The target is a bacterial nucleoid DNA-binding protein.

Target sequence: MNKNDLVAHVADAVGLSKTDATKAVDAIFDGIADSLKNGEEVRLVGFGTFAVSERAASEGRNPRTGEKIAIPASKQPKFKPGKTLKDGLK

Starting binder: DNHLSPKDSQEVAAKLMSLIAREVRAQKSAKEAIEAVIKIRDEVVDIVKQNGGSDFVIEVVKTWFQSIIDDIKENS

Structure prediction before any mutation:
């Protein structure tokens, strides 16, 4: 499967133009990202659940100099695959 | 200016996953399956970038595809 085949398959399967299918792919991930930024989990039927893993602010050290480095708090996305997804990959 | 509904977005996600699963099953080995998933991931990342997606959106894409890759490794 090449690049054009992916978008064409999505467009045909959902009855959208290639342009609209491209927008839909982008909108899926934009919507997931927005929900995660708001502290909400995203459950995709048949896929699983996106969630946020928070790393607390901390202190590290430069291994070459030993200098203390502030490590800011951050939000990292994570994905927990559902049973349907795992079964589909078999 | 019509925005896609949440239902349409979920349907597109489901079809994308079905296409990925079909491509994975078509490969002769886990290594080839992982390579195929990486190519699809790069296409999705390119789409997001072309539409002005942020680094966090790209990270979400990569997180999803990494989970697929990890599952292939676990089941191979």
């Amino acid at each position: 499967m090449n690049k054009n085949d992916l978008v064409a398959h999505v467009a045909d399967a959902v009855g959208l133009s290639k342009t609209d299918a491209t927008k839909a792919v982008d909108a899926i991930f934009d919507g997931i990202a927005d929900s995660l930024k708001n502290g909400e989990e995203v459950r995709l039927v048949g896929f699983g659940t996106f969630a946020v893993s928070e790393r607390a602010a901390s202190e590290g050290r430069n291994p070459r100099t030993g200098e203390k480095i502030a490590i800011p708090a951050s939000k990292q996305p994570k994905f927990k695959p559902g049973k349907t997804l795992k079964d589909g990959l078999k | 200016d019509n925005h896609l509904s949440p239902k349409d977005s979920q349907e597109v996600a489901a079809k994308l996953m079905s296409l990925i699963a079909r491509e994975v099953r078509a490969q002769k080995s886990a290594k080839e399956a992982i390579e195929a998933v990486i190519k699809i991931r790069d296409e999705v990342v390119d789409i997001v970038k072309q539409n002005g997606g942020s680094d966090f959106v790209i990270e979400v894409v990569k997180t999803w595809f990494q989970s697929i890759i990890d599952d292939i490794k676990e089941n191979s």

All structures here are predicted, and every binding outcome is computed from them rather than measured.

What does A21I do in the binder's first helix?

Result: Predicted affinity increases, and this mutant becomes the baseline. Alanine only grazes target G88 and L89, whereas isoleucine rests against L85 and G88. The larger hydrophobic side chain probably fills space that alanine leaves open beside this target helix.

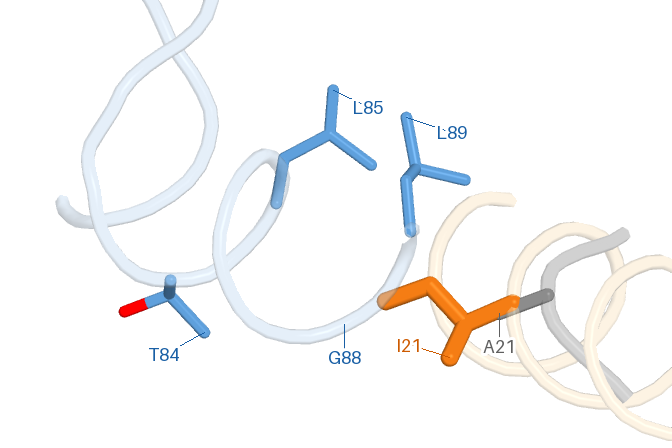
A21I beside target T84, L85, G88 and L89, with the old side chain gray, the new one orange and target residues blue. The close-ups each come from a single predicted structure, whose polar contacts are dashed; the description keeps to bonds found in a majority of the models.

How does L16R fare in the same helix?

Result: A large predicted loss, so L16 stays. Leucine lies against target L6 and F29. The mutant cannot be placed reliably on the target, so its contacts are unknown, but burying a charge among hydrophobic residues is a likely cause.

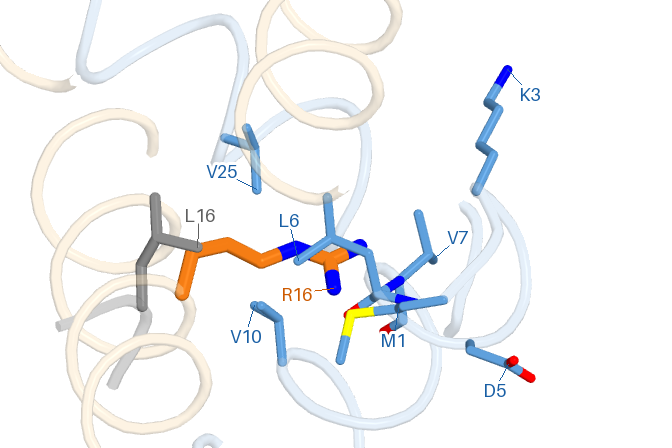
L16R overlaid on the baseline pose, near target M1, K3, L6, V10 and V25.

What about M17V+K39V, in the first and second helices?

Result: Predicted affinity holds steady, and the baseline stands. Binder M17 contacts target F47 and L85; the shorter valine keeps F47 and trades L85 for G46. Binder position 39 hardly reaches the target with either side chain.

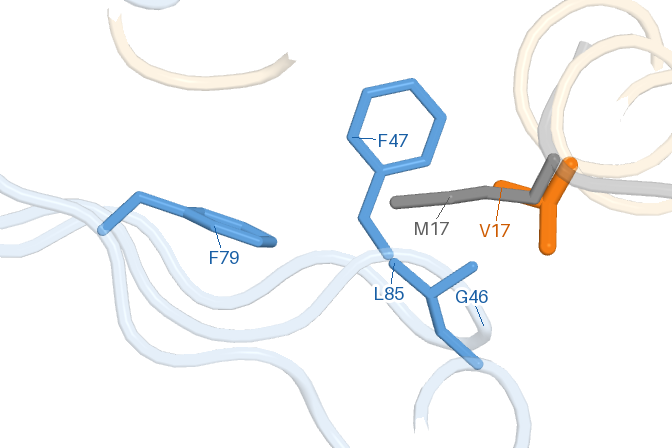
M17V with target G46, F47, F79 and L85.

How does the third helix respond to V61L+I68V?

Result: Predicted affinity decreases sharply, and neither change is kept. In the baseline, V61 meets target F29 and I68 meets target L89. The mutant has no dependable pose to explain the loss, which could come from either change or their combination.

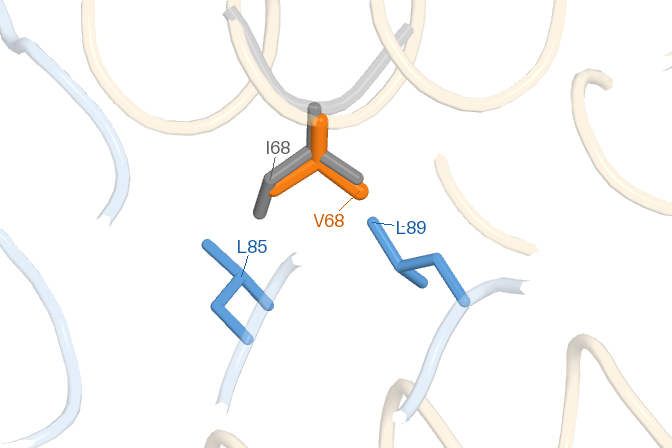
I68V with target L85 and L89.

What follows from V12I+Q50E?

Result: No appreciable predicted change, so both are set aside. In the first helix, V12 contacts target A24, V25 and I28, while isoleucine contacts V10, V14 and I28. In the second, Q50's hydrogen bond to target K3 becomes a salt bridge. Both look like exchanges of comparable interactions.

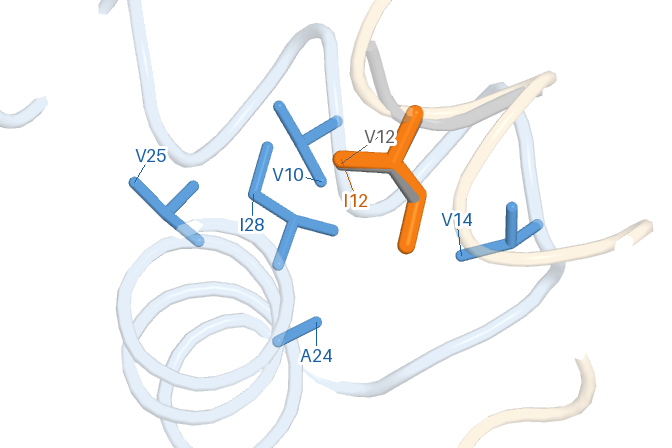
V12I among target V10, V14, A24, V25 and I28.

Where does Q10Y+F56L lead?

Result: To a predicted loss, leaving the baseline in place. F56, in the binder's third helix, spans target A33, L36, K37 and P77, but leucine reaches only A33 and K37. Binder position 10 stays at the fringe of target L44 and V45. Losing the broad aromatic ring is a plausible cause, though the changes are not tested separately.

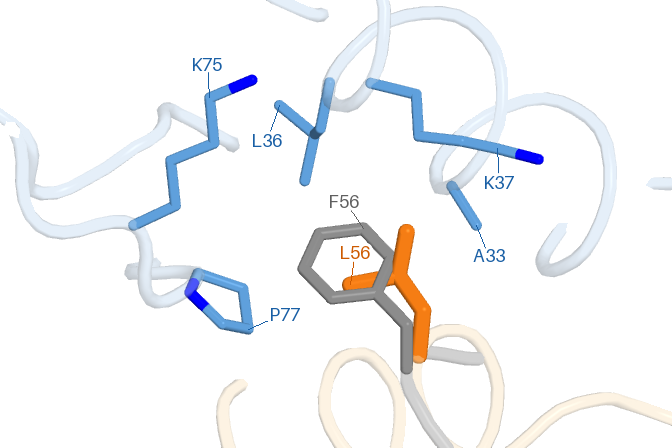
F56L with target A33, L36, K37, K75 and P77.

What happens with I21S+W64L?

Result: Predicted affinity is about level, and neither change carries forward. Serine at binder position 21 keeps target G88 but gives up L85. In the third helix, W64 sits against target F29, F50 and F79, and leucine adds F47. A cost at one position may offset a benefit at the other.

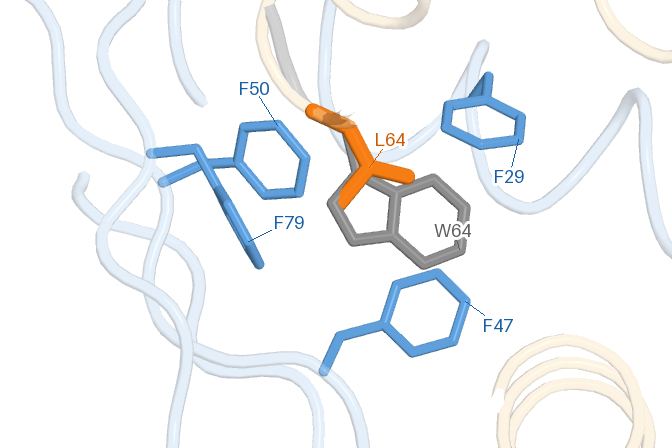
W64L among target F29, F47, F50 and F79.

And D1S+W64M?

Result: A large predicted gain, and both changes enter the baseline. Binder position 1 makes no lasting target contact before or after. M64 retains target F29, F50 and F79 and adds F47. Flexible methionine may fit this aromatic cluster better than rigid tryptophan, although leucine reaches the same residues and a contribution from D1S cannot be excluded.

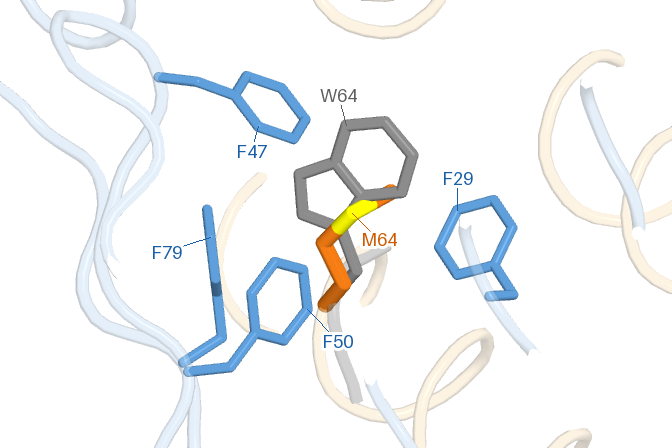
W64M among target F29, F47, F50 and F79.

What does V61L do alone?

Result: The prediction barely moves, so V61 stays. Either side chain contacts target F29. This casts suspicion on I68V in the earlier pair, but the baseline now has M64, which may leave more room for leucine than W64 does.

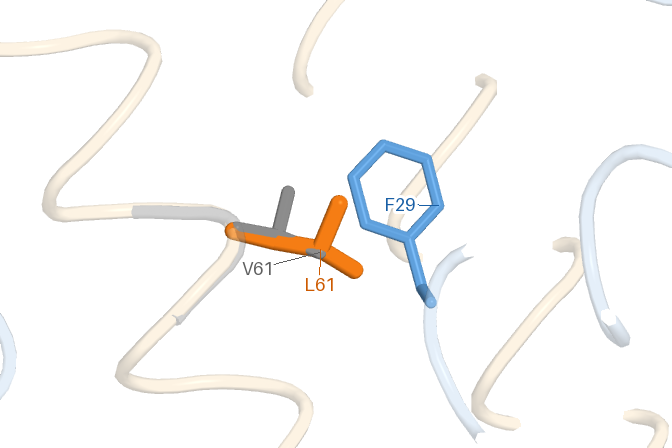
V61L beside target F29.

How does D8M+E43I compare?

Result: Predicted affinity increases, making this the baseline. In the second helix, E43 contacts target K3 and L6, and isoleucine extends that to target M1 and N2. Binder position 8 has no persistent contact in either form, while binder H3 gains a hydrogen bond to target D34. Broader packing at the target's N-terminus may help, but neither change is isolated.

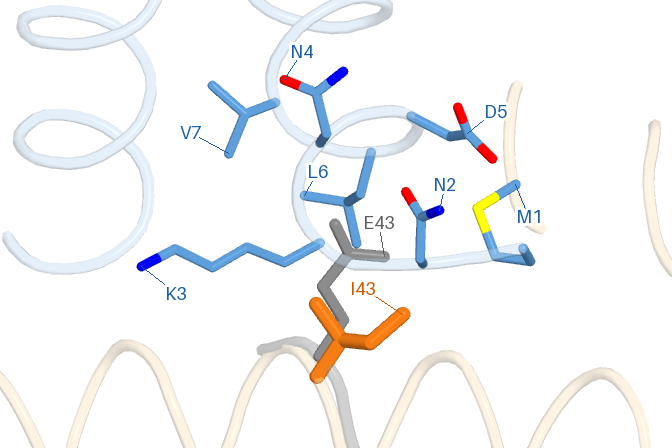
E43I with target M1, N2, K3 and L6.

What comes of V48H in the second helix?

Result: Essentially the same predicted affinity, and V48 remains. Valine only skims target D26 and F29; histidine leans on both and hydrogen-bonds to the D26 backbone. The cost of removing water from a polar ring may cancel those additions.

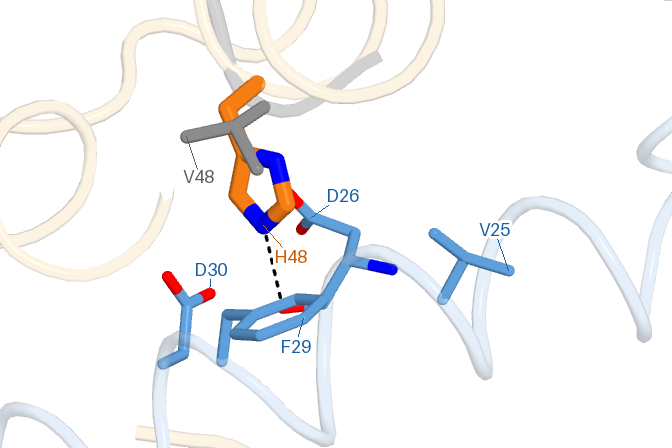
V48H with target V25, D26, F29 and D30.

What is the effect of K15A in the first helix?

Result: A predicted gain, which the baseline adopts. Lysine lies against target A13, whereas alanine meets V10, and the backbone hydrogen bond to target H9 survives. Binder M8 and E11 also pick up target V14. The small side chain may let the helices settle closer.

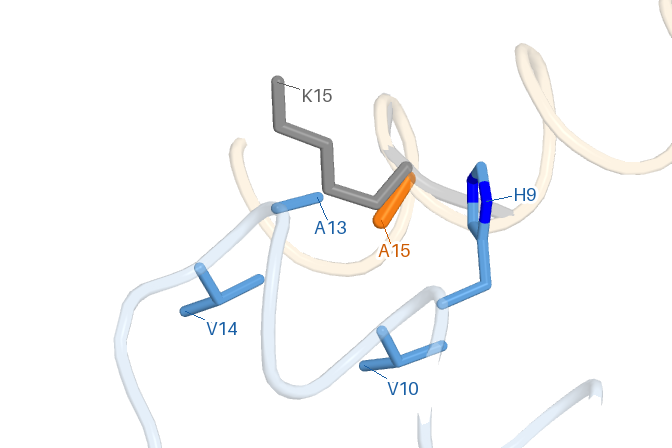
K15A with target H9, V10, A13 and V14.

How does M8F fare near the start of that helix?

Result: Neither a predicted gain nor a loss, so M8 stays. Methionine touches target V14, and phenylalanine adds target L16 and A24. However, binder H3 loses target D34 and binder L4 loses target A24, suggesting that the ring gains its place at the neighboring loop's expense.

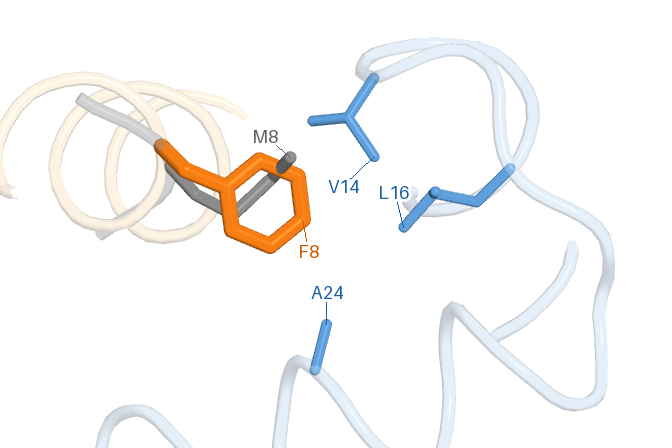
M8F with target V14, L16 and A24.

What about H3Y+L19T?

Result: Predicted affinity is little changed, and the baseline stands. In the binder's opening loop, tyrosine reproduces histidine's contacts with target G31 and D34, including the hydrogen bond. In the first helix, threonine keeps target L6 but loses leucine's contacts with M1 and H9, which seem dispensable in this pairing.

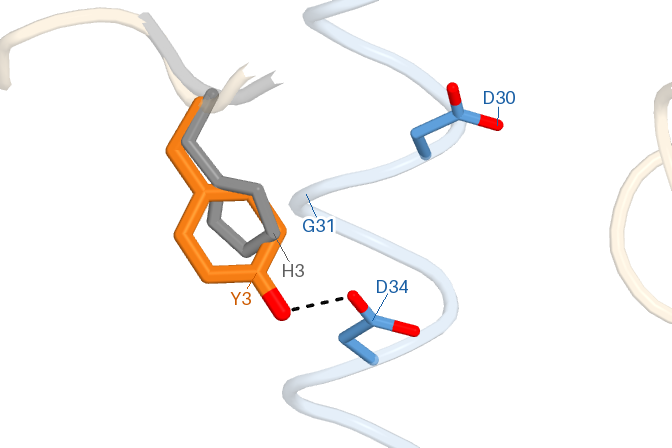
H3Y with target D30, G31 and D34.

What does T63K+M64W do to the third helix?

Result: Predicted affinity decreases steeply, so T63 and M64 remain. Tryptophan loses methionine's contact with target F47, and binder A13 loses F47 too. Lysine keeps target P77 but drops K78, whose like charge may repel it. The outcome fits a preference for methionine over tryptophan, though either change could be responsible.

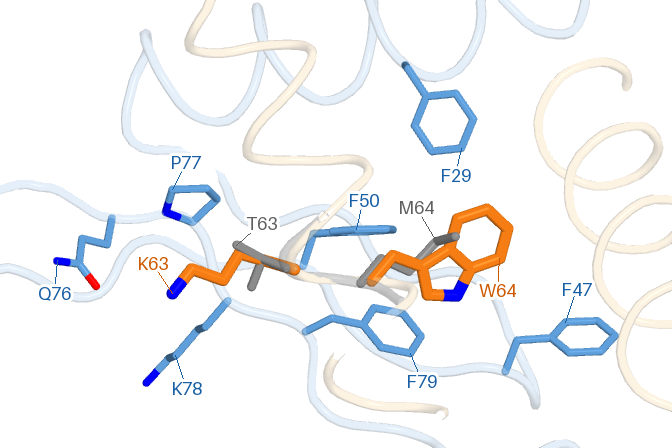
T63K+M64W with target F29, F47, F50, P77, K78 and F79.

Where does L19I+R25L take the first helix?

Result: The prediction stays roughly level, and neither change is kept. Isoleucine preserves leucine's contacts with target M1, L6 and H9. Replacing binder R25 removes hydrogen bonds to the backbone of target D87 and G88; these may be worth little if water can substitute for them.

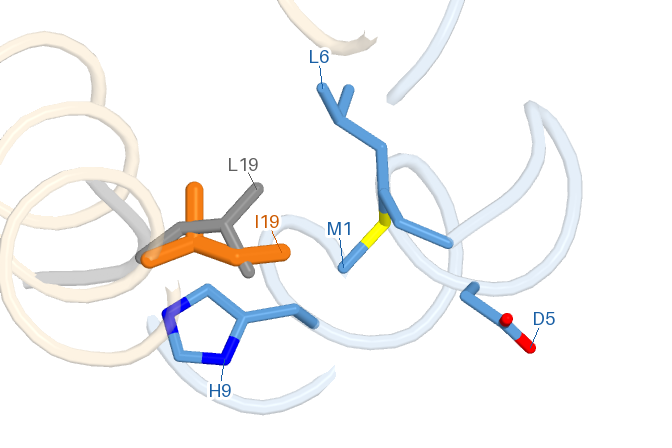
L19I with target M1, D5, L6 and H9.

How does the second helix respond to I40M+Q50E?

Result: No clear shift in predicted affinity, so the baseline holds. Binder I40 only brushes target M1 and L6, while methionine settles against M1. E50 again replaces a hydrogen bond to target K3 with a salt bridge, without evident benefit.

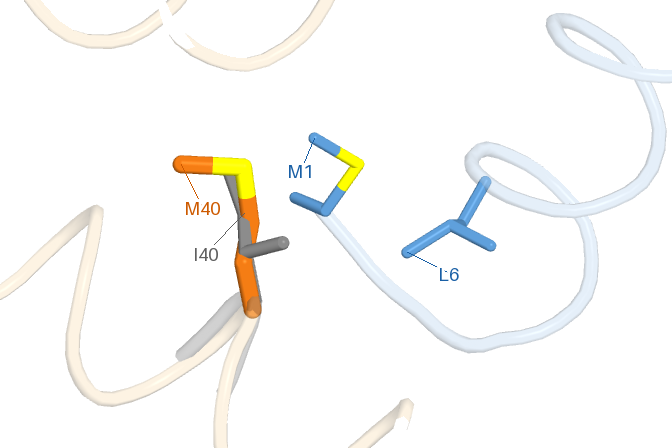
I40M with target M1 and L6.

The best design overall carries D1S+D8M+K15A+A21I+E43I+W64M and shows a large predicted gain over the start, with a confidently modelled interface.

Final binder: SNHLSPKMSQEVAAALMSLIIREVRAQKSAKEAIEAVIKIRDIVVDIVKQNGGSDFVIEVVKTMFQSIIDDIKENS

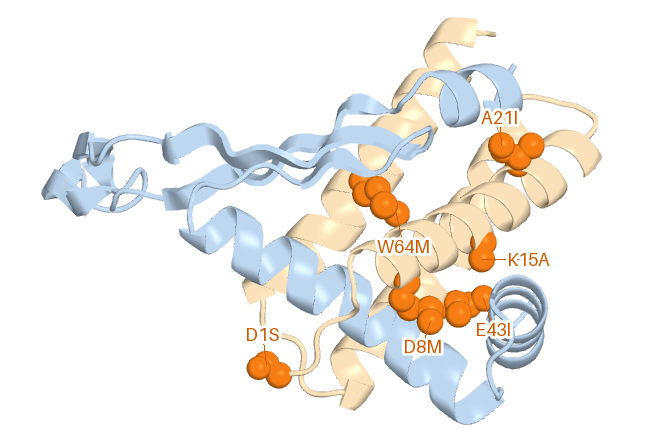
The final complex, with the target pale blue, the binder pale orange and side chains that differ from the start as orange spheres.

What does this target want from a binder? The predictions favor a hydrophobic face fitted to target F29, F47, F50 and F79. Binder L16 and V61 meet F29, and position 64 appears best served by flexible methionine, though that evidence comes from paired changes. Single changes support isoleucine at binder position 21, against target L85 and G88, and small alanine at 15, beside target H9 and V10.

More tentatively, the predictions favor a binder with hydrophobic I43 at the target's N-terminus, aromatic F56 near target L36 and P77, and I68 against target L89. They argue against arginine at binder position 16 and against the pairs T63K+M64W, V61L+I68V and Q10Y+F56L. Added polar interactions at binder positions 48 and 50 bring no evident predicted gain, so the shape of the hydrophobic face seems to matter more than further hydrogen bonds or salt bridges.